# Mutating an antibody Fv against a DUF6966 protein

The target was a DUF6966 domain-containing protein from Bacteroidota.

Target sequence: MTELQDKLIEELQNLTDLLDKYDVKNWSLTFSKIQKMIDNGDKRGIDSLKNVRGGMGSFTDLVICQINGHRIMKNEEDYANTELIRLGNLVFNTADKLNREINKNSA

Starting Fv: VH: EVKLLESGGGLVQPGGSQKLSCAASGFTFSEYFMSWVRQAPGKGLEWIGEIGPSGKYTNYTPSLKDKFIISRDNAKNTLYLQMSKVRSEDTALYYCARMDSGNSEYWGQGTTLTVSS VL: DIVMTQAAFSNPVTLGTSASISCRSSKSLDAQIFGILLYWYLQKPGQSPQLLIYQVSKRASGVPDRFSSSGSGTDFTLRISRVEAEDVGVYYCAQFSDGPYTFGGGTKLEIK

Predicted structure:
Amino acid sequence: MTELQDKLIEELQNLTDLLDKYDVKNWSLTFSKIQKMIDNGDKRGIDSLKNVRGGMGSFTDLVICQINGHRIMKNEEDYANTELIRLGNLVFNTADKLNREINKNSA
Amino acid sequence: EVKLLESGGGLVQPGGSQKLSCAASGFTFSEYFMSWVRQAPGKGLEWIGEIGPSGKYTNYTPSLKDKFIISRDNAKNTLYLQMSKVRSEDTALYYCARMDSGNSEYWGQGTTLTVSS
Amino acid sequence: DIVMTQAAFSNPVTLGTSASISCRSSKSLDAQIFGILLYWYLQKPGQSPQLLIYQVSKRASGVPDRFSSSGSGTDFTLRISRVEAEDVGVYYCAQFSDGPYTFGGGTKLEIK
């Protein structure tokens, strides 16, 4: 759906803005590339989102903290990681909904 | 010393329009999501929606999205709620909040909108 | 939207004893990716809501350790040990795991 596609683009922007705020460059770049794919209607963007999770070192293992080398103060870590959970859940929930709509329409 | 102060409430007739404001201080307003939450008299809390740091992203409770517009002015550190086509069930105390901020959240005292004919 | 259900009143408790408040969601909150965004708020009489618990079991800043919370799936419980007079108010659960933030109807803590 165009509505779900637009929503996903906005949610990806929120996530990349959070990652950029704390200088999490590798993941910010990854999600920016995915956002461009989604914006262009490239279905590989949804597949790329599925591939960023799982296993050691995946996005779902990310903790934004000084020990991991991120540009963050200790007193910001609760905020940053709570927002990471929230914005990440929004992206993946919307991507899952969009994927179901695409698969439904292609049958 | 985070402070949120809502204003702009009062009496409005059904079908009318009203704009609520929330003045923010004590934090870098432009870096945070902001929310509106309302509470009808004697009732529980209802989340209206939120707006992202830049003002480009909004998300609403679906039943309210055609009636309510959340906006922000980061130069003035002010959050807004524009309401249209108000009905008696929109009578409530309206809170401005910085929610989902990890171990701390901040809420204003609220401003009361009363819809009566 | 996920509906959060709470009983309107707790069982009345004696000061210094424990209270439990239950919250049930209409859909499992087990967000498979990052975590469960289940929150507890206290609204004391005449006051704005204040955050007690975030992410199911984490206490907000300044919240004493006699407040605790646990749960998963659709069932969540706030526990208050050694209830004090200042704990009187309405307790709300809330979720933001999918879709808009939704609050439970609130549970009023009653003292015997």

All structures and effects here came from computational prediction, and none was confirmed by experiment.

## 1. L:Y54→N

L:Y54 was a framework tyrosine that hydrogen-bonded to the target's D78. (H: and L: mark the antibody's heavy and light chains, each numbered sequentially, and unprefixed residues belong to the target.) With asparagine there, predicted affinity fell sharply from that of the reference, the best design so far, which was then the starting Fv.

The mutant could not be placed reliably on the target. Asparagine can donate a hydrogen bond, but it is much shorter than tyrosine and probably could not reach the carboxylate.

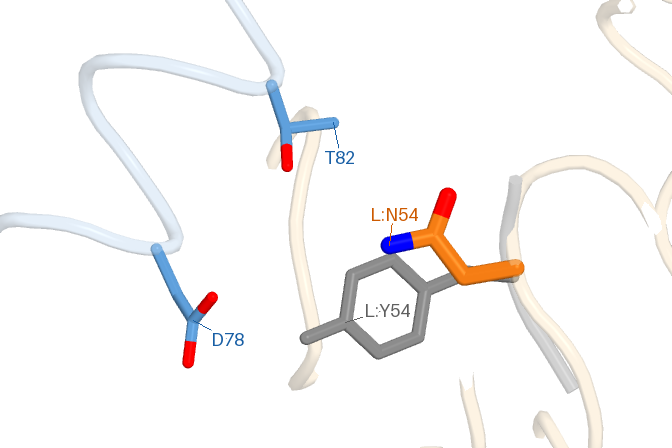
L:Y54→N laid onto the reference pose near D78 and T82, with the old side chain gray, the new one orange and target residues blue. Here and below, any dashes link polar atoms that lie close in one sampled model; the text goes by what most predictions agree on, which may be fewer bonds.

## 2. H:S101→K

H:S101, in CDR-H3, only grazed Y79. The lysine mutant was far inferior by the score.

No dependable complex emerged, so the cause was uncertain. A long, charged side chain may have been hard to fit where serine had sufficed, and nearby R86 could have repelled it despite the acidic E83.

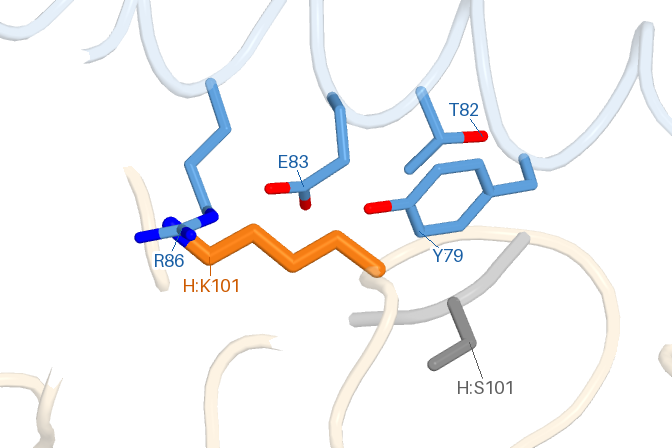
H:S101→K overlaid on the reference pose, with Y79, T82, E83 and R86.

## 3. H:F33→L

The ring of H:F33 in CDR-H1 rested against N14 and L87. Replacing it with leucine had a strongly negative predicted effect.

The binding mode became uncertain. Leucine is still hydrophobic, but it lacks the broad, flat face of phenylalanine, which was plausibly needed to cover both residues.

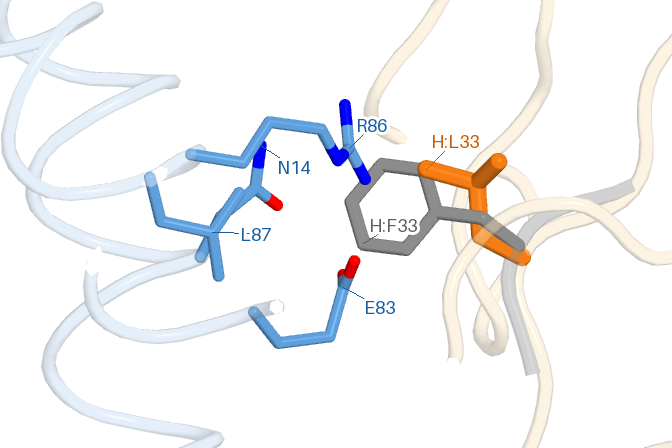
H:F33→L superimposed on the reference pose, with N14, E83, R86 and L87.

## 4. L:I33→F

L:I33 in CDR-L1 packed against R53 and F92. With phenylalanine in its place, the Fv was predicted to bind much worse.

Again there was no trustworthy pose. An aromatic ring can pair well with either arginine or phenylalanine, but only with the right room and angle. The compact isoleucine may simply have fitted this spot better.

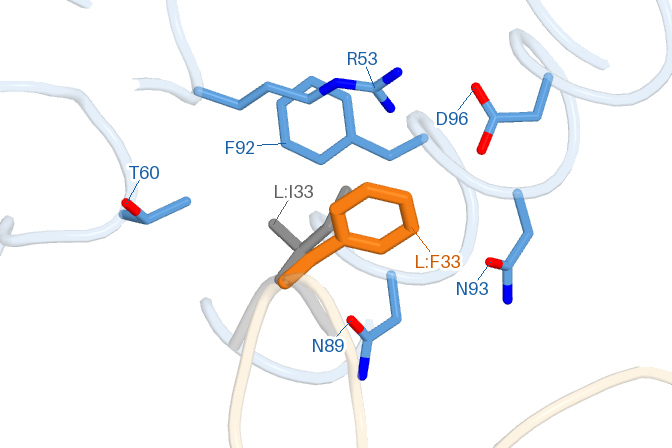
L:I33→F with R53, T60, N89, F92, N93 and D96.

## 5. L:Y54→L

This mutation put leucine in place of the framework tyrosine that hydrogen-bonded to D78. Predicted binding was greatly reduced.

The prediction did not settle on a convincing complex. Leucine offers a carboxylate no donor at all. Taken with the asparagine mutant, this suggested that the position needed both length and a polar tip.

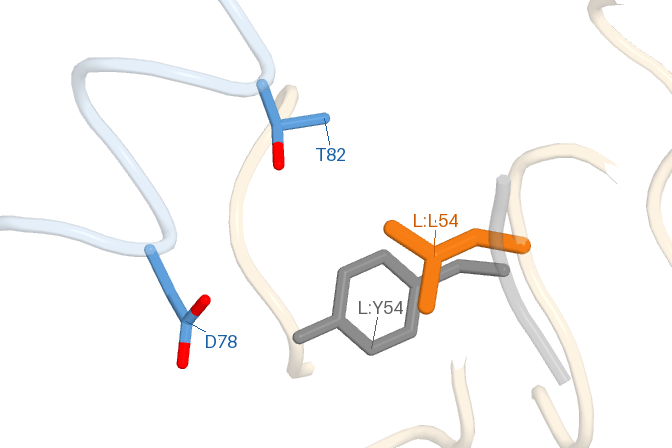
L:Y54→L laid onto the reference pose beside D78 and T82.

## 6. L:L37→E

L:L37 in CDR-L1 lay against I85 and R86. Predicted affinity fell steeply when it became glutamate.

No reliable pose was obtained. A salt bridge to R86 might have looked attractive, but that arginine already paired with H:E50 and H:D100. Glutamate probably sacrificed nonpolar packing and brought a charge next to I85, where shedding its water would have been costly.

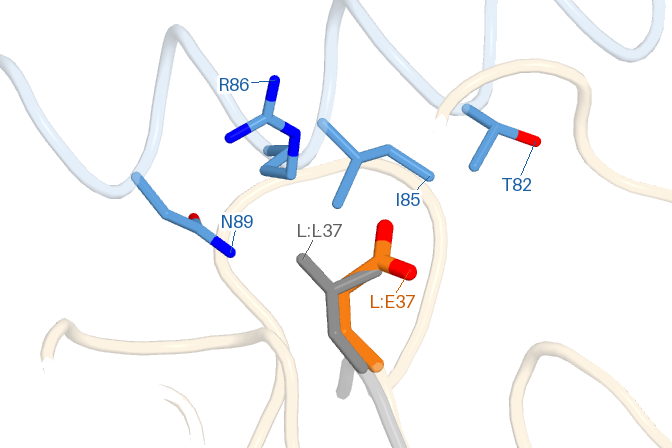
L:L37→E overlaid on the reference pose, with T82, I85, R86 and N89.

## 7. L:F34→L

L:F34 in CDR-L1 occupied a pocket lined by F59, T60, I85, G88, N89 and F92. The leucine mutant was superior by the score and became the reference.

Leucine kept the packing against F59, T60, I85, G88 and F92, while the contact with N89 became a backbone hydrogen bond. The smaller side chain may have let the loop settle more comfortably while still filling the pocket.

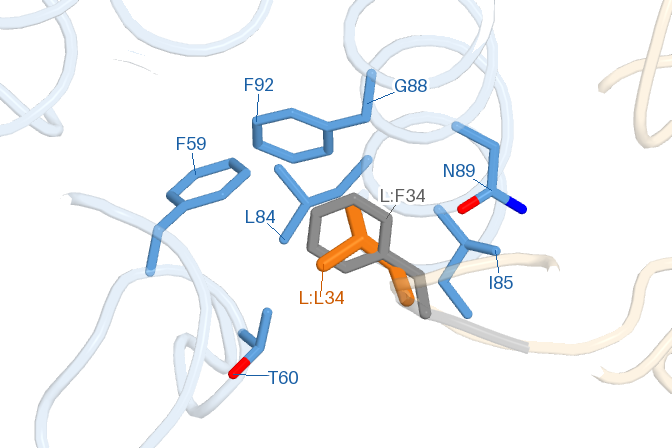
L:F34→L among F59, T60, L84, I85, G88, N89 and F92.

## 8. H:S101→I

The CDR-H3 serine that lightly brushed Y79 was changed to isoleucine. The predicted effect was negative, so serine stayed.

Isoleucine did pack against Y79. Elsewhere, L:Q32 gained a hydrogen bond to N93 and L:Y101 packed on R86, while H:N103 lost its packing on D78. The added contacts evidently did not pay for the change. Since lysine had also fared badly, this loop position may have favored a small residue.

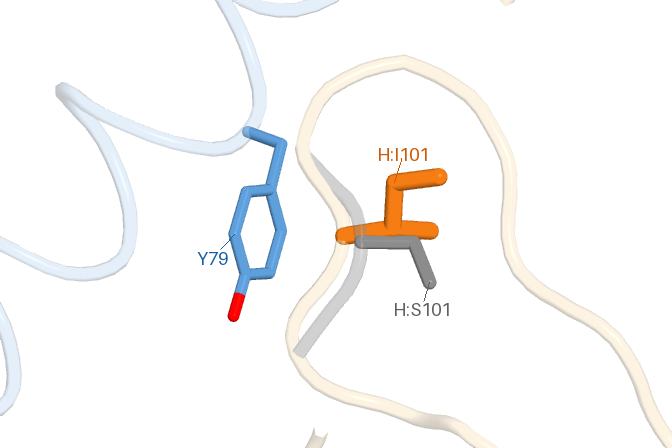
H:S101→I next to Y79.

## 9. L:L34→I

L:L34 packed against F59, T60, I85, G88 and F92 and made a backbone hydrogen bond to N89. Swapping it for its isomer, isoleucine, left the Fv far inferior by the score.

The pose shifted, and isoleucine retained only the contact with I85. Isoleucine branches at the β carbon, next to the backbone, whereas leucine and phenylalanine branch one carbon farther out. Both of those had occupied the pocket, so the early branch likely obstructed entry or strained the loop.

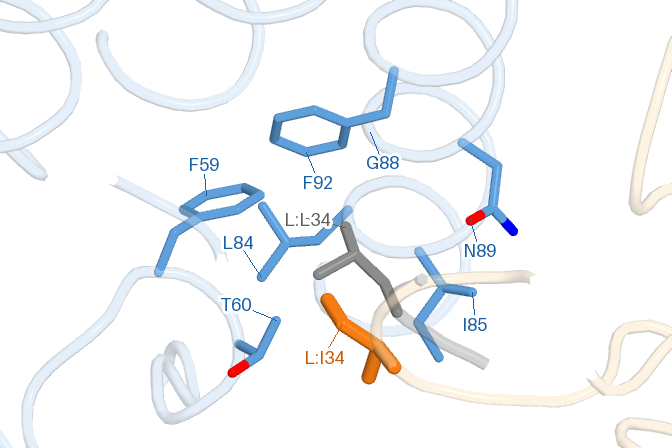
L:L34→I with F59, T60, L84, I85, G88, N89 and F92.

## 10. H:P53→F

H:P53 in CDR-H2 had no consistent contact with the target. With phenylalanine there, predicted affinity rose, and this mutant became the reference, carrying L:L34 with it.

The new ring packed against D17, and L:Y101 gained packing on R86. Phenylalanine probably reached helix surface that proline had left uncovered. Removing proline's backbone constraint may also have helped, but this mutant could not separate the two effects.

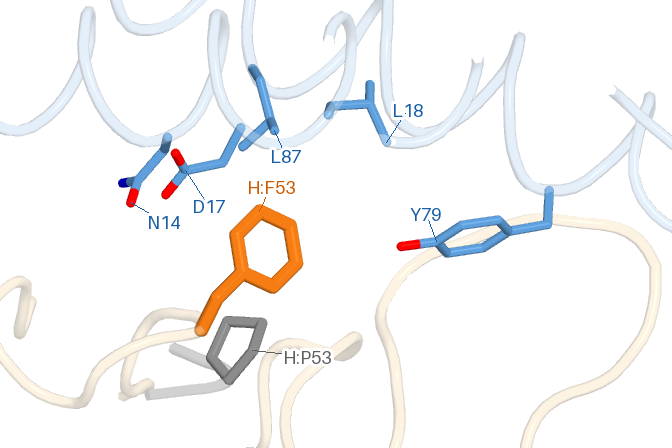
H:P53→F near N14, D17, L18, Y79 and L87.

## 11. L:S97→Q

L:S97 in CDR-L3 made a backbone hydrogen bond to N93. Predicted binding was essentially unchanged with glutamine, and the reference kept serine.

Glutamine made the same backbone bond. A main-chain interaction can survive a side-chain swap, and the longer side chain apparently found nothing useful to add.

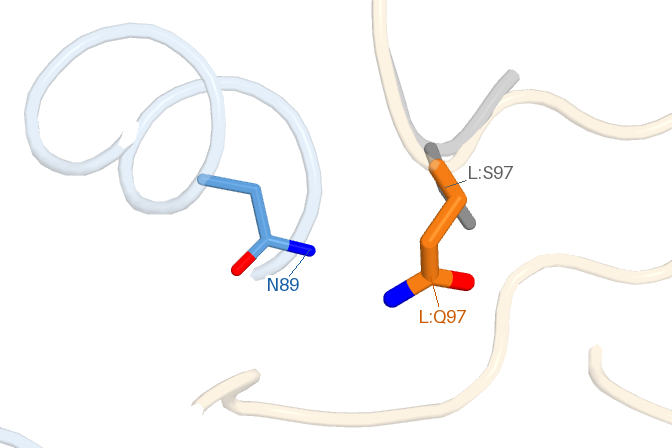
L:S97→Q beside N89.

## 12. L:Y54→L

This mutation was repeated in the reference that now carried L:L34 and H:F53, where the tyrosine both hydrogen-bonded to D78 and packed against it. The mutant was predicted to bind worse and was dropped, though the loss was smaller than in the starting Fv.

This time a pose was available. Leucine made only glancing contact with T82, and L:K58 formed a salt bridge to D78. That bridge, or the improved interface elsewhere, may have cushioned the loss without replacing what tyrosine had provided.

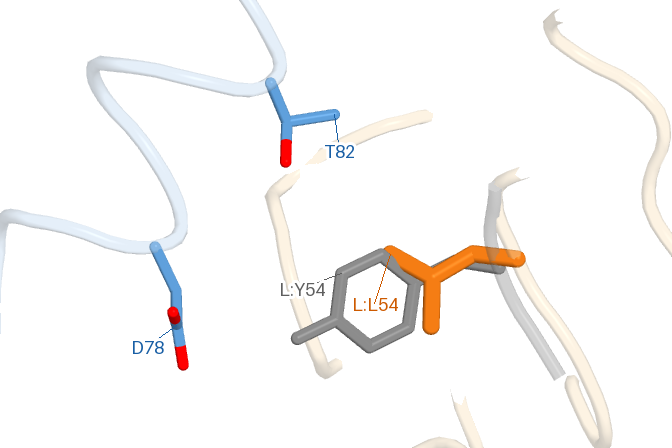
L:Y54→L with D78 and T82.

## 13. H:Y57→L

H:Y57 in CDR-H2 lay across E10, E11 and N14. Leucine improved predicted binding, and the mutation joined L:L34 and H:F53 in a new reference.

Leucine still packed against E10 and E11 but no longer against N14. Its neighbors gained contacts: H:F53 made a backbone hydrogen bond to N14, H:K56 packed on E10, and H:T58 made a backbone hydrogen bond to K7. Removing the bulky ring likely let the whole loop lie closer to the helix.

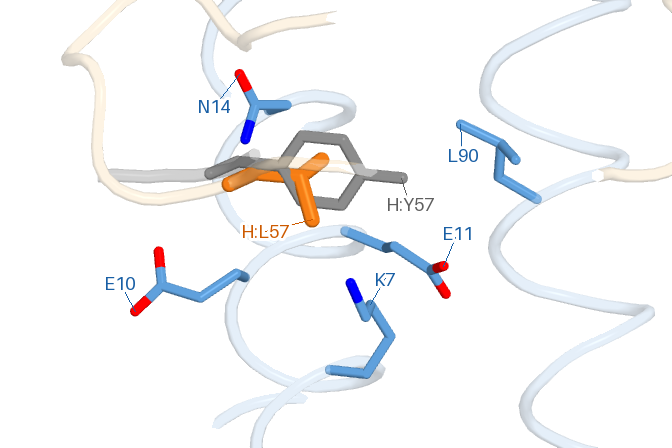
H:Y57→L with K7, E10, E11, N14 and L90.

## 14. H:G52→V

H:G52 in CDR-H2 was only just in contact with N14. Predicted affinity fell a long way with valine, so glycine was retained.

Valine packed against N14, H:S54 gained a hydrogen bond to E10, and H:N103 gained a backbone bond to D78. However, the backbone bonds from H:F53 to N14 and from H:T58 to K7 disappeared, as did the packing of H:L57 on E11. Valine probably acted as a wedge, undoing the close approach that glycine had allowed.

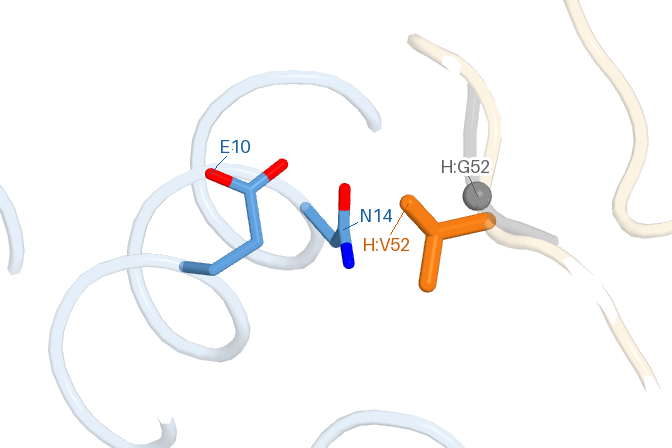
H:G52→V beside E10 and N14.

## 15. L:Q55→L

L:Q55 in CDR-L2 hydrogen-bonded to T82. The predicted effect of leucine was about neutral, and the reference stayed as it was.

Leucine packed against T82 and I85, and H:D100 lost its contact with the like-charged E83. Nonpolar packing, perhaps helped by less repulsion, seemed to roughly offset the missing hydrogen bond.

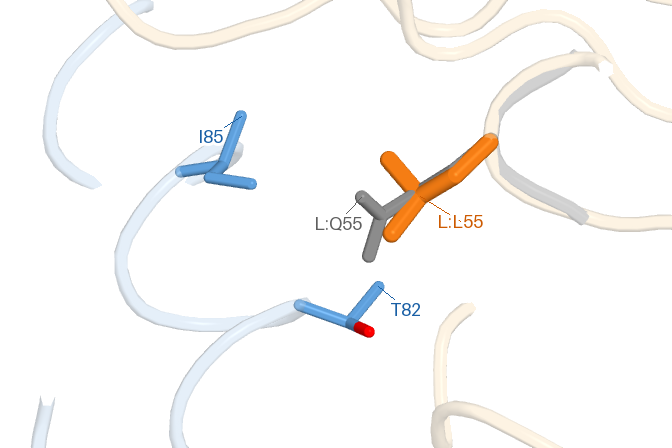
L:Q55→L with T82 and I85.

## The best design and what the predictions favored

The best design was mutant 13, which combined L:F34→L, H:P53→F and H:Y57→L. It had a confidently modelled interface and was predicted to bind far better than the starting Fv.

Final Fv: VH: EVKLLESGGGLVQPGGSQKLSCAASGFTFSEYFMSWVRQAPGKGLEWIGEIGFSGKLTNYTPSLKDKFIISRDNAKNTLYLQMSKVRSEDTALYYCARMDSGNSEYWGQGTTLTVSS VL: DIVMTQAAFSNPVTLGTSASISCRSSKSLDAQILGILLYWYLQKPGQSPQLLIYQVSKRASGVPDRFSSSGSGTDFTLRISRVEAEDVGVYYCAQFSDGPYTFGGGTKLEIK

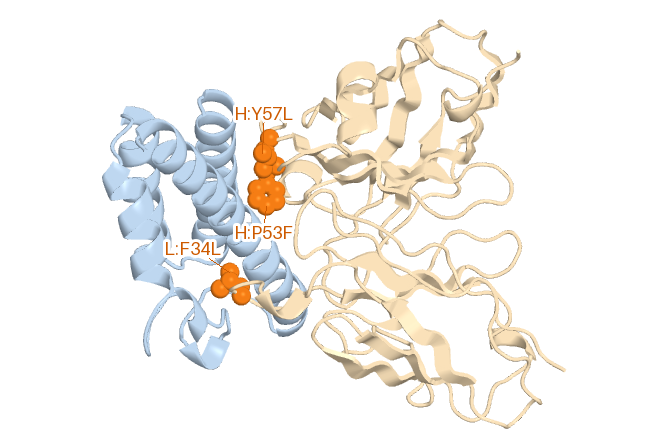
The whole final complex, with the target pale blue, the binder pale orange and the side chains that differ from the start shown as orange spheres.

On the light chain, the predictions favored nonpolar side chains of the right shape in CDR-L1: isoleucine at L:33 against R53 and F92, leucine at L:34 in the pocket between F59, I85 and F92, and leucine at L:37 against I85 and R86. D78 was best served by the long hydrogen-bond donor L:Y54. L:55 and L:97 were more forgiving, each tolerating the one substitution tried.

On the heavy chain, they favored aromatic rings at H:33 and H:53 over N14 and L87, with H:F53 also covering D17. Glycine at H:52 and leucine at H:57 appeared to let CDR-H2 hug the helix running from K7 to D17. The salt bridges from H:E50 and H:D100 to R86, and from H:E31 to K21, persisted in the final model, although no mutation tested their worth.

The predictions argued against added bulk at H:52, H:101 and L:33, β-branching at L:34, a negative charge at L:37, and giving up the rings at H:33 and L:54. An extra contact was no guarantee of better predicted binding, and the favored side chains were those that fitted while leaving their neighbors well seated on the target.